Student: The target is an HxlR type helix-turn-helix-domain containing protein from Alphaproteobacteria.

Target sequence: MKPRGGHISDSCRPISEILSRIGDKWTSLIITRLTEGPLRFNELKRQVHGISQKVLTATLRGLERDGFIERRVEPTVPPAVEYSLTPFGRELAEPLMALTRFALVNSQRMEAARQAYDERNGTPFTEASKPRRPMRLGMN

Starting binder: GPPPPLTPEEEERNEEIVDLAVPYVMFYLGNRGLFPSAKDREELREELREFLRENRDNRGEALRELFDRVEAQ

In silico complex, binder last:
């Protein structure tokens, strides 16, 4: 529990806050898309499935503030804004790609472990339906 | 006989894998100064789709081996 009137961002917490920001799902997806080149806001919104405009705006602002991306205004008519990785942002992409690789290689292994856990401990309390979309969501 | 077609859920999962693996492969190609065209990128996506179909039963191991080769290049 954090005091509202106290100073929270002392020197003892900068690393944990960094880890929280770079561990954000949207950060990983945005950085990953930008490794392929600069993108405009609407291109990012389309490629990062499920992100809202509000969340994308806030995430991009934070990434720019942390020095991972830069924002460039193209002198077109009308002016166009592009986002691109800085060299520092490209350094961040390395560990994020390692995490992506881990997820891709081990997804079945992790699912098997989760299923074994659920069988030992019962189906999670809040689960309303089977996790299988293979039944075509009942639409078939 | 021929292998059964992918189920719709397998197709959806394979597409998610492709969406994540393409940037991974492109990242390491870019580190070597190789910047494939949009046509090359689309060809890579199709190759990964076929790769996943051919390795339906050993996906994790197959991807590990692929990514090891990409990183070693």
């Amino acid at each position: 529990m954090k005091p509202r009137g106290g100073h929270i961002s002392d020197s003892c917490r900068p690393i944990s806050e960094i880890l929280s920001r770079i561990g954000d799902k949207w950060t990983s997806l945005i950085i990953t898309r930008l490794t392929e080149g600069p993108l405009r806001f609407n291109e990012l919104k389309r490629q990062v499935h499920g992100i809202s405009q509000k969340v994308l705006t806030a995430t991009l602002r934070g990434l720019e503030r942390d020095g991972f991306i830069e924002r460039r205004v193209e002198p077109t008519v009308p002016p166009a804004v592009e986002y691109s990785l800085t060299p520092f942002g490209r350094e961040l992409a390395e560990p994020l790609m390692a995490l992506t690789r881990f997820a891709l290689v081990n997804s079945q292994r992790m699912e098997a472990a989760r299923q074994a856990y659920d069988e030992r401990n019962g189906t999670p309390f809040t689960e309303a339906s089977k996790p299988r979309r293979p039944m075509r969501l009942g639409m078939n | 006989g021929p292998p059964p077609p992918l189920t719709p859920e397998e197709e959806e999962r394979n597409e998610e894998i492709v969406d994540l693996a393409v940037p991974y492969v492109m990242f390491y190609l870019g580190n070597r100064g190789l910047f494939p065209s949009a046509k090359d990128r689309e060809e890579l996506r199709e190759e990964l789709r076929e790769f996943l179909r051919e390795n339906r039963d050993n996906r994790g191991e197959a991807l590990r081996e692929l990514f090891d080769r990409v990183e070693a290049q």

All structures and binding effects here are computed rather than measured.

In the binder's second helix, Arg41 forms a salt bridge with target Glu36. What does R41N do to predicted affinity?

Tutor: Reduces it sharply, leaving no reliable bound pose. Asparagine is short and neutral, so losing that charge pair may contribute.

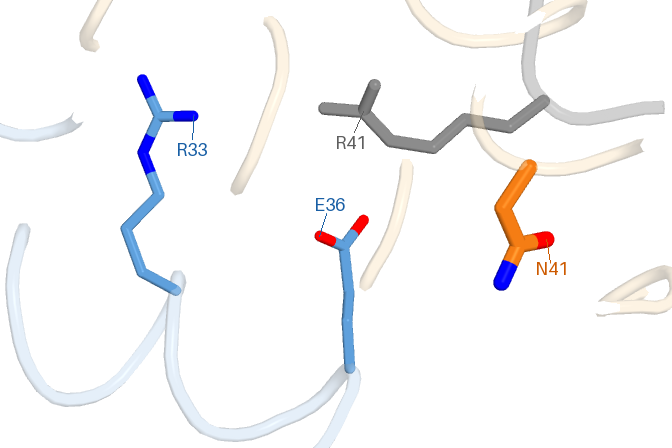
R41N near target Arg33 and Glu36, with the old side chain gray, the new one orange and target residues blue. Dashes in these pictures mark polar contacts in a single prediction; some don't hold up in repeat predictions, and the text doesn't count them.

Student: Val22, in the binder's first helix, grazes target Glu36. Briefly: V22M and binding?

Tutor: No clear predicted effect. Methionine also just grazes Glu36. Binder Arg41's bridge and Phe27's contact with target Thr35 disappear at no evident cost.

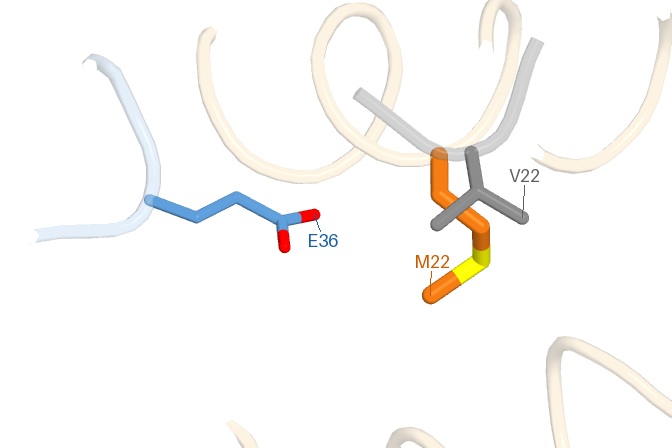
V22M beside target Glu36.

Student: First-helix Asn31 only brushes target Arg90. Is N31K an upgrade or a downgrade?

Tutor: A predicted upgrade, and it becomes the current lead. The long, positive lysine forms a salt bridge with target Glu94, the likely reason. Binder Met26 also meets target Glu36, while Arg41's bridge lapses, so that bridge alone hardly explains R41N.

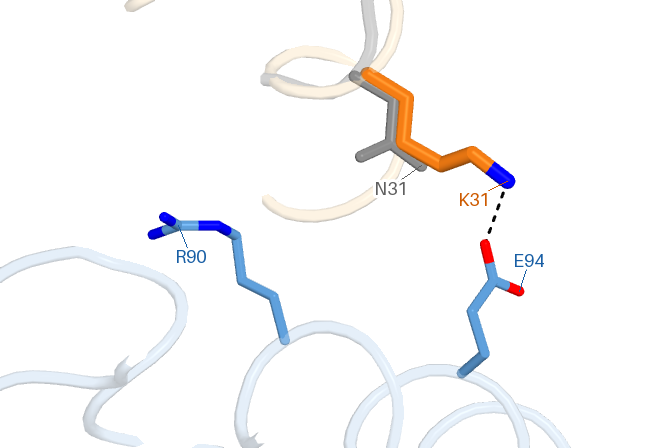
N31K with target Arg90 and Glu94.

Student: Third-helix Arg64 rests against target Val105. If R64K were the only difference from the current lead, would binding remain the same?

Tutor: Yes, roughly, in the model. Lysine keeps that contact, though its charge sits near the similarly positive target Arg101. Arg64 stays.

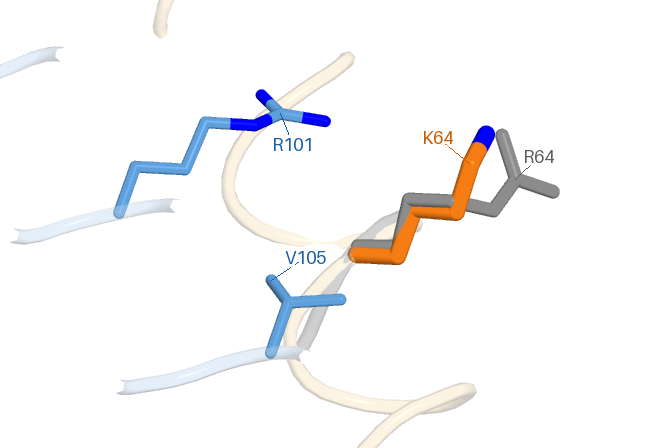
R64K with target Arg101 and Val105.

Student: Binder Pro23 lies against target Thr32 and Glu36, Arg41 now lacks a stable contact, and third-helix Arg59 leans on target Gln108. What do P23S, R41K and R59Q together do to affinity?

Tutor: They raise it in the prediction, and all join the current lead. Ser23 hydrogen-bonds to Glu36, Lys41 makes a salt bridge with it, and Gln59 adds a backbone hydrogen bond with Gln108. Binder Arg56 and Arg13 also gain hydrogen bonds, to target Gln108 and Ser107 respectively. This polar pairing probably helps, but no single edit can take the credit.

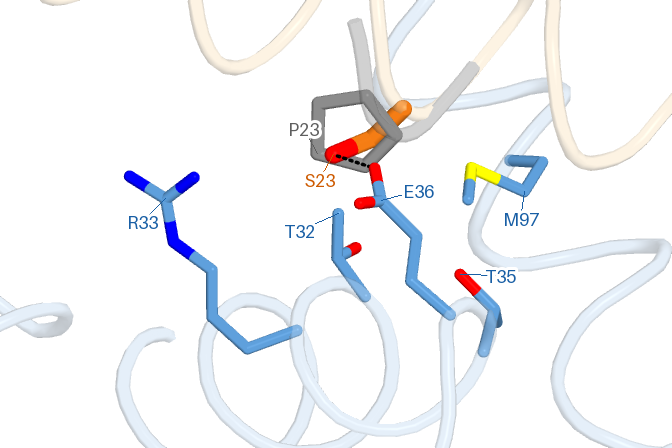
P23S with target Thr32, Arg33, Thr35, Glu36 and Met97.

Student: Binder Val22 skims target Glu36, Arg64 touches Val105, and third-helix Phe67 nestles against Arg101, Leu104 and Val105. How about V22A, R64H and F67P?

Tutor: They greatly impair predicted binding. His64 and Pro67 keep those neighbors, but Ala22 loses touch, the pose shifts, and binder Ile17 leaves target Leu104. Helix-disrupting proline is a plausible, unproven culprit.

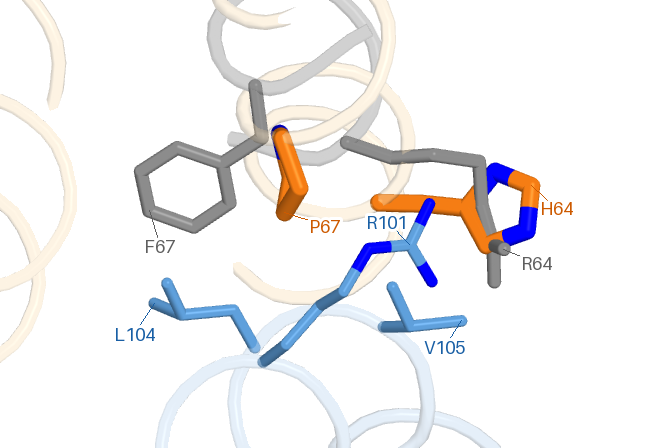
F67P and R64H near target Arg101, Leu104 and Val105, with the old binder laid onto the new pose.

Student: In the binder's third helix, Glu61 has no lasting target contact and Leu63 touches target Leu104. Are E61D and L63Y, together with V22L, an upgrade or a downgrade?

Tutor: A predicted downgrade. Leu22 and Asp61 make no stable contact, while Tyr63 still meets Leu104. Binder Lys31 lies less closely against target Glu94. Tyrosine may be too bulky here, but the edits can't be separated.

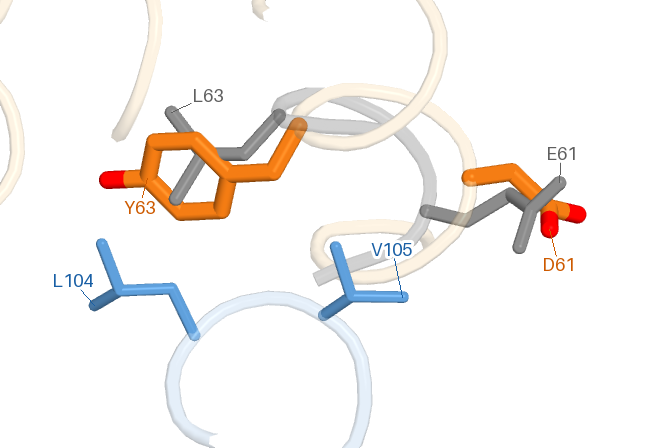
L63Y and E61D with target Leu104 and Val105.

Student: First-helix Leu29 has no regular target partner, Lys31 pairs with target Glu94, and Phe67 covers the Leu104 patch. With L29S, K31N and F67L, would binding remain the same?

Tutor: No, it is expected to decrease. Ser29 gains nothing, Asn31 gives up Glu94, and Leu67 no longer reaches target Val105. The backbone hydrogen bonds with target Gln108 also go. Undoing the helpful lysine probably contributes.

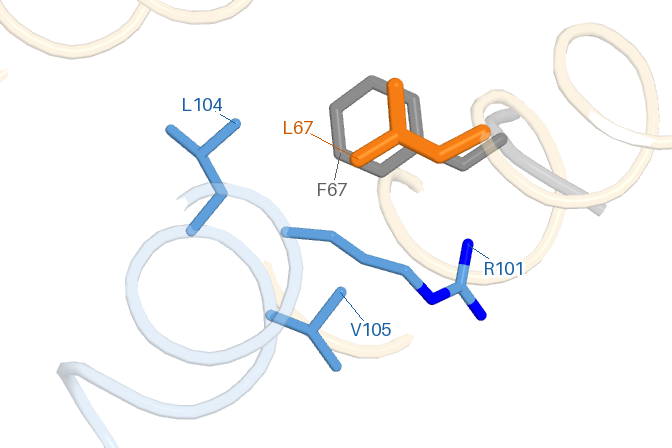
F67L with target Arg101, Leu104 and Val105.

Student: Binder Phe67 spans target Arg101, Leu104 and Val105. What does F67Q alone do to affinity?

Tutor: Reduces it drastically in the model, with no dependable pose. A polar amide is probably a poor cover for leucine, valine and the hydrocarbon stem of arginine.

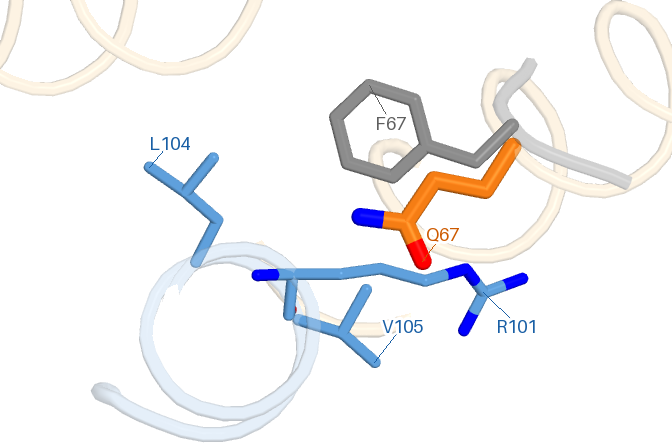
F67Q near target Arg101, Leu104 and Val105, with the variant laid onto the earlier design's pose.

Student: In the binder's first helix, Glu12 has no persistent target contact and Tyr24 sits against target Met97 and Arg101. Leu63 touches target Leu104. Briefly: E12I, Y24F and L63N?

Tutor: They severely impair predicted binding, and no convincing pose emerges. Putting polar asparagine beside Leu104 or removing the tyrosine hydroxyl could each matter.

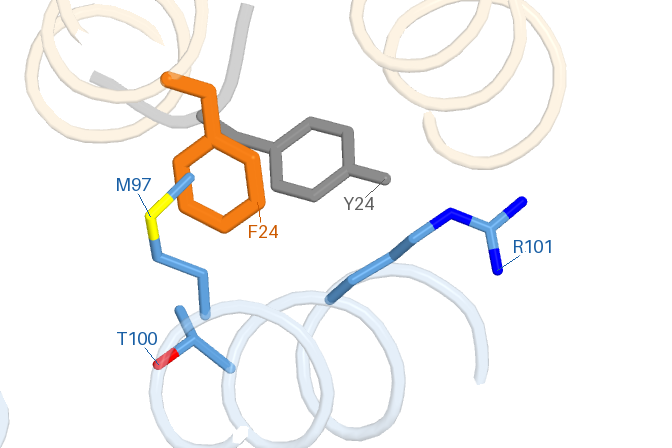
Y24F with target Met97, Thr100 and Arg101.

Student: Back to binder Phe67, against target Arg101, Leu104 and Val105. Is F67W an upgrade or a downgrade?

Tutor: A large predicted downgrade. Tryptophan touches the same residues, and only binder Arg13's hydrogen bond to target Ser107 disappears. The contacts don't explain so large a drop; perhaps the bigger ring fits awkwardly.

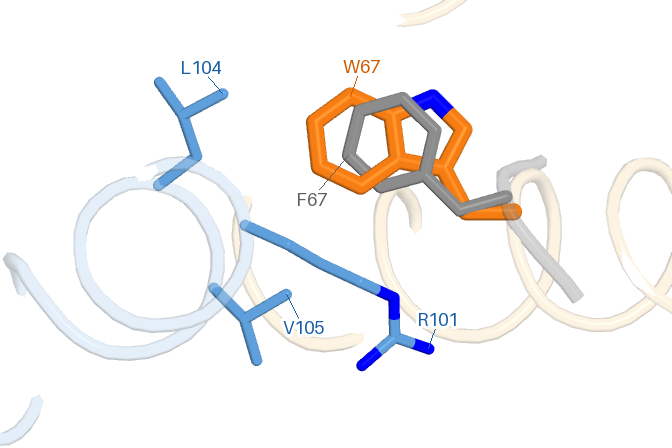
F67W with target Arg101, Leu104 and Val105.

Student: First-helix Phe27 lies against target Thr35, Ala93, Glu94 and Met97. With only F27Y, would binding remain the same?

Tutor: No, the model has it decreasing. Tyrosine keeps those neighbors and hydrogen-bonds to Glu94, but binder Asp19 loses its salt bridge with target Arg33, and Lys31 sits less snugly on Glu94. The hydroxyl may cost more in rearrangement than its bond repays.

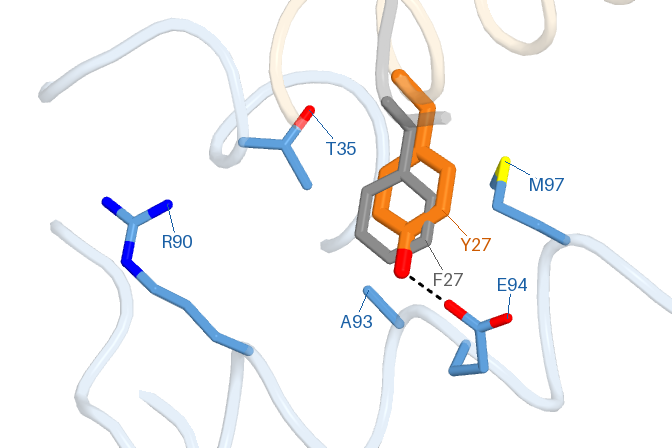
F27Y with target Thr35, Arg90, Ala93, Glu94 and Met97.

Student: First-helix Arg13 hydrogen-bonds to target Ser107. What does R13I do to affinity?

Tutor: Leaves it about the same in the prediction, although isoleucine makes no lasting contact. That bond seems dispensable, so its loss is a weak explanation elsewhere. The current lead keeps Arg13.

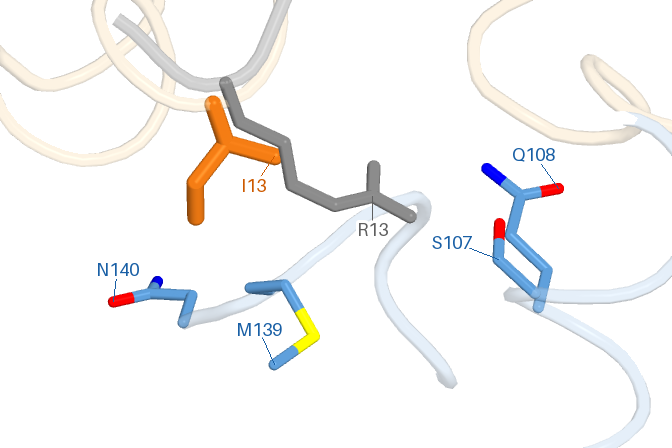
R13I with target Ser107, Gln108, Met139 and Asn140.

Student: First-helix Asp19 pairs with target Arg33, Tyr24 touches Met97 and Arg101, and third-helix Glu71 forms a salt bridge with Arg101. Briefly: D19E, Y24F and E71F?

Tutor: They greatly impair modelled binding. Glu19 keeps its bridge and Phe24 its neighbors, but Phe71 can only lean on Arg101. The lost charge pair is one suspect. Y24F is another, appearing in a second poor design, though never alone.

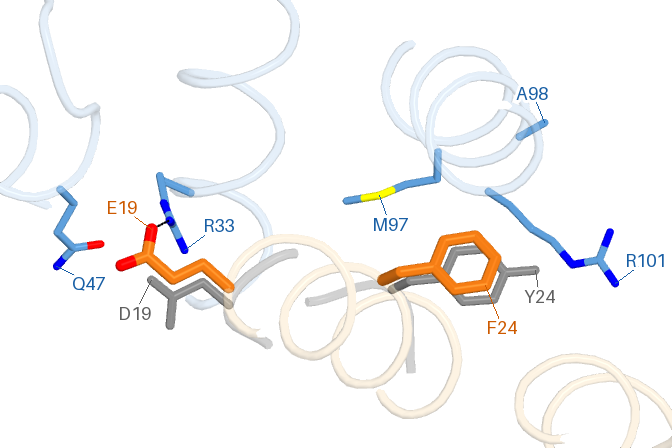
Y24F and D19E with target Arg33, Gln47, Met97, Ala98 and Arg101.

Student: Binder Phe27 touches target Thr35, Ala93, Glu94 and Met97. Is F27W an upgrade or a downgrade?

Tutor: A predicted upgrade, and the new current lead. Tryptophan retains Thr35, Glu94 and Met97 but drops Ala93. The contacts alone don't explain the gain; its broad, mostly nonpolar ring may cover this surface better.

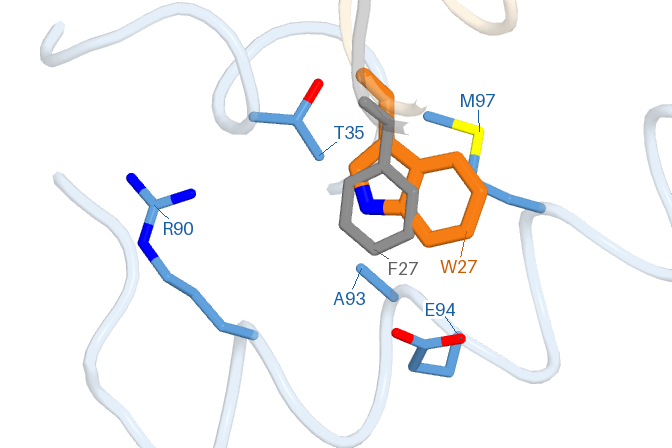
F27W with target Thr35, Arg90, Ala93, Glu94 and Met97.

Student: Binder Trp27 now rests on target Thr35, Glu94 and Met97. With W27R, would binding remain the same?

Tutor: No, it is predicted to fall steeply. Arginine still touches Thr35 and Met97 and even forms a salt bridge with Glu94. A flexible, charged chain apparently cannot replace the ring's nonpolar surface.

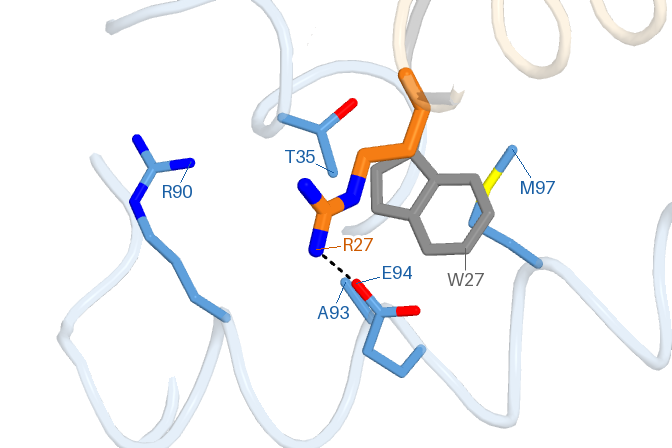
W27R with target Thr35, Arg90, Ala93, Glu94 and Met97.

Student: Which design is best overall?

Tutor: The one carrying P23S, F27W, N31K, R41K and R59Q, predicted to bind far better than the start.

Final binder: GPPPPLTPEEEERNEEIVDLAVSYVMWYLGKRGLFPSAKDKEELREELREFLRENRDNQGEALRELFDRVEAQ

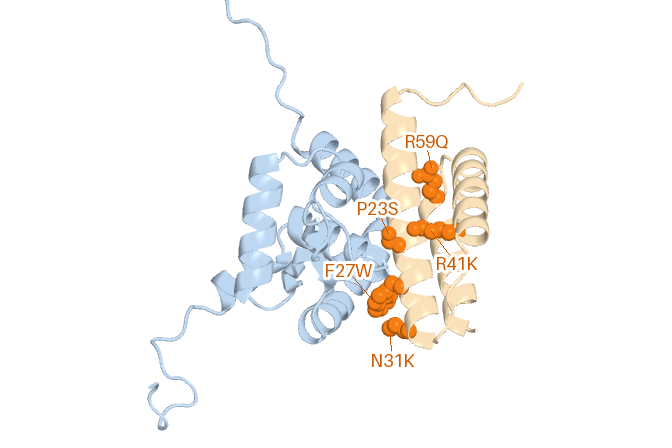
The final complex, with the target pale blue, the binder pale orange and side chains that differ from the start as orange spheres.

Student: What does this target want from a binder?

Tutor: The predictions favor aromatic rings matched to their sites: tryptophan at binder position 27, against target Thr35 and Met97, and phenylalanine at 67, against target Arg101, Leu104 and Val105. Binder Ile17, Leu20 and Leu63 add nonpolar cover for Leu104, while Tyr24 lies against Met97 and Arg101.

Around these, they favor complementary charges: binder Lys31 for target Glu94, Lys41 for Glu36, Asp19 for Arg33, and Asp68 and Glu71 for Arg101. Of these, Lys31 has the clearest support; Lys41 is favored only as a group with Ser23 and Gln59. Binder positions 13, 22 and 64 each tolerate the single substitution tried.

The predictions argue against asparagine at 41, glutamine or tryptophan at 67, and tyrosine or arginine at 27, where even a new hydrogen bond or salt bridge comes with weaker computed binding.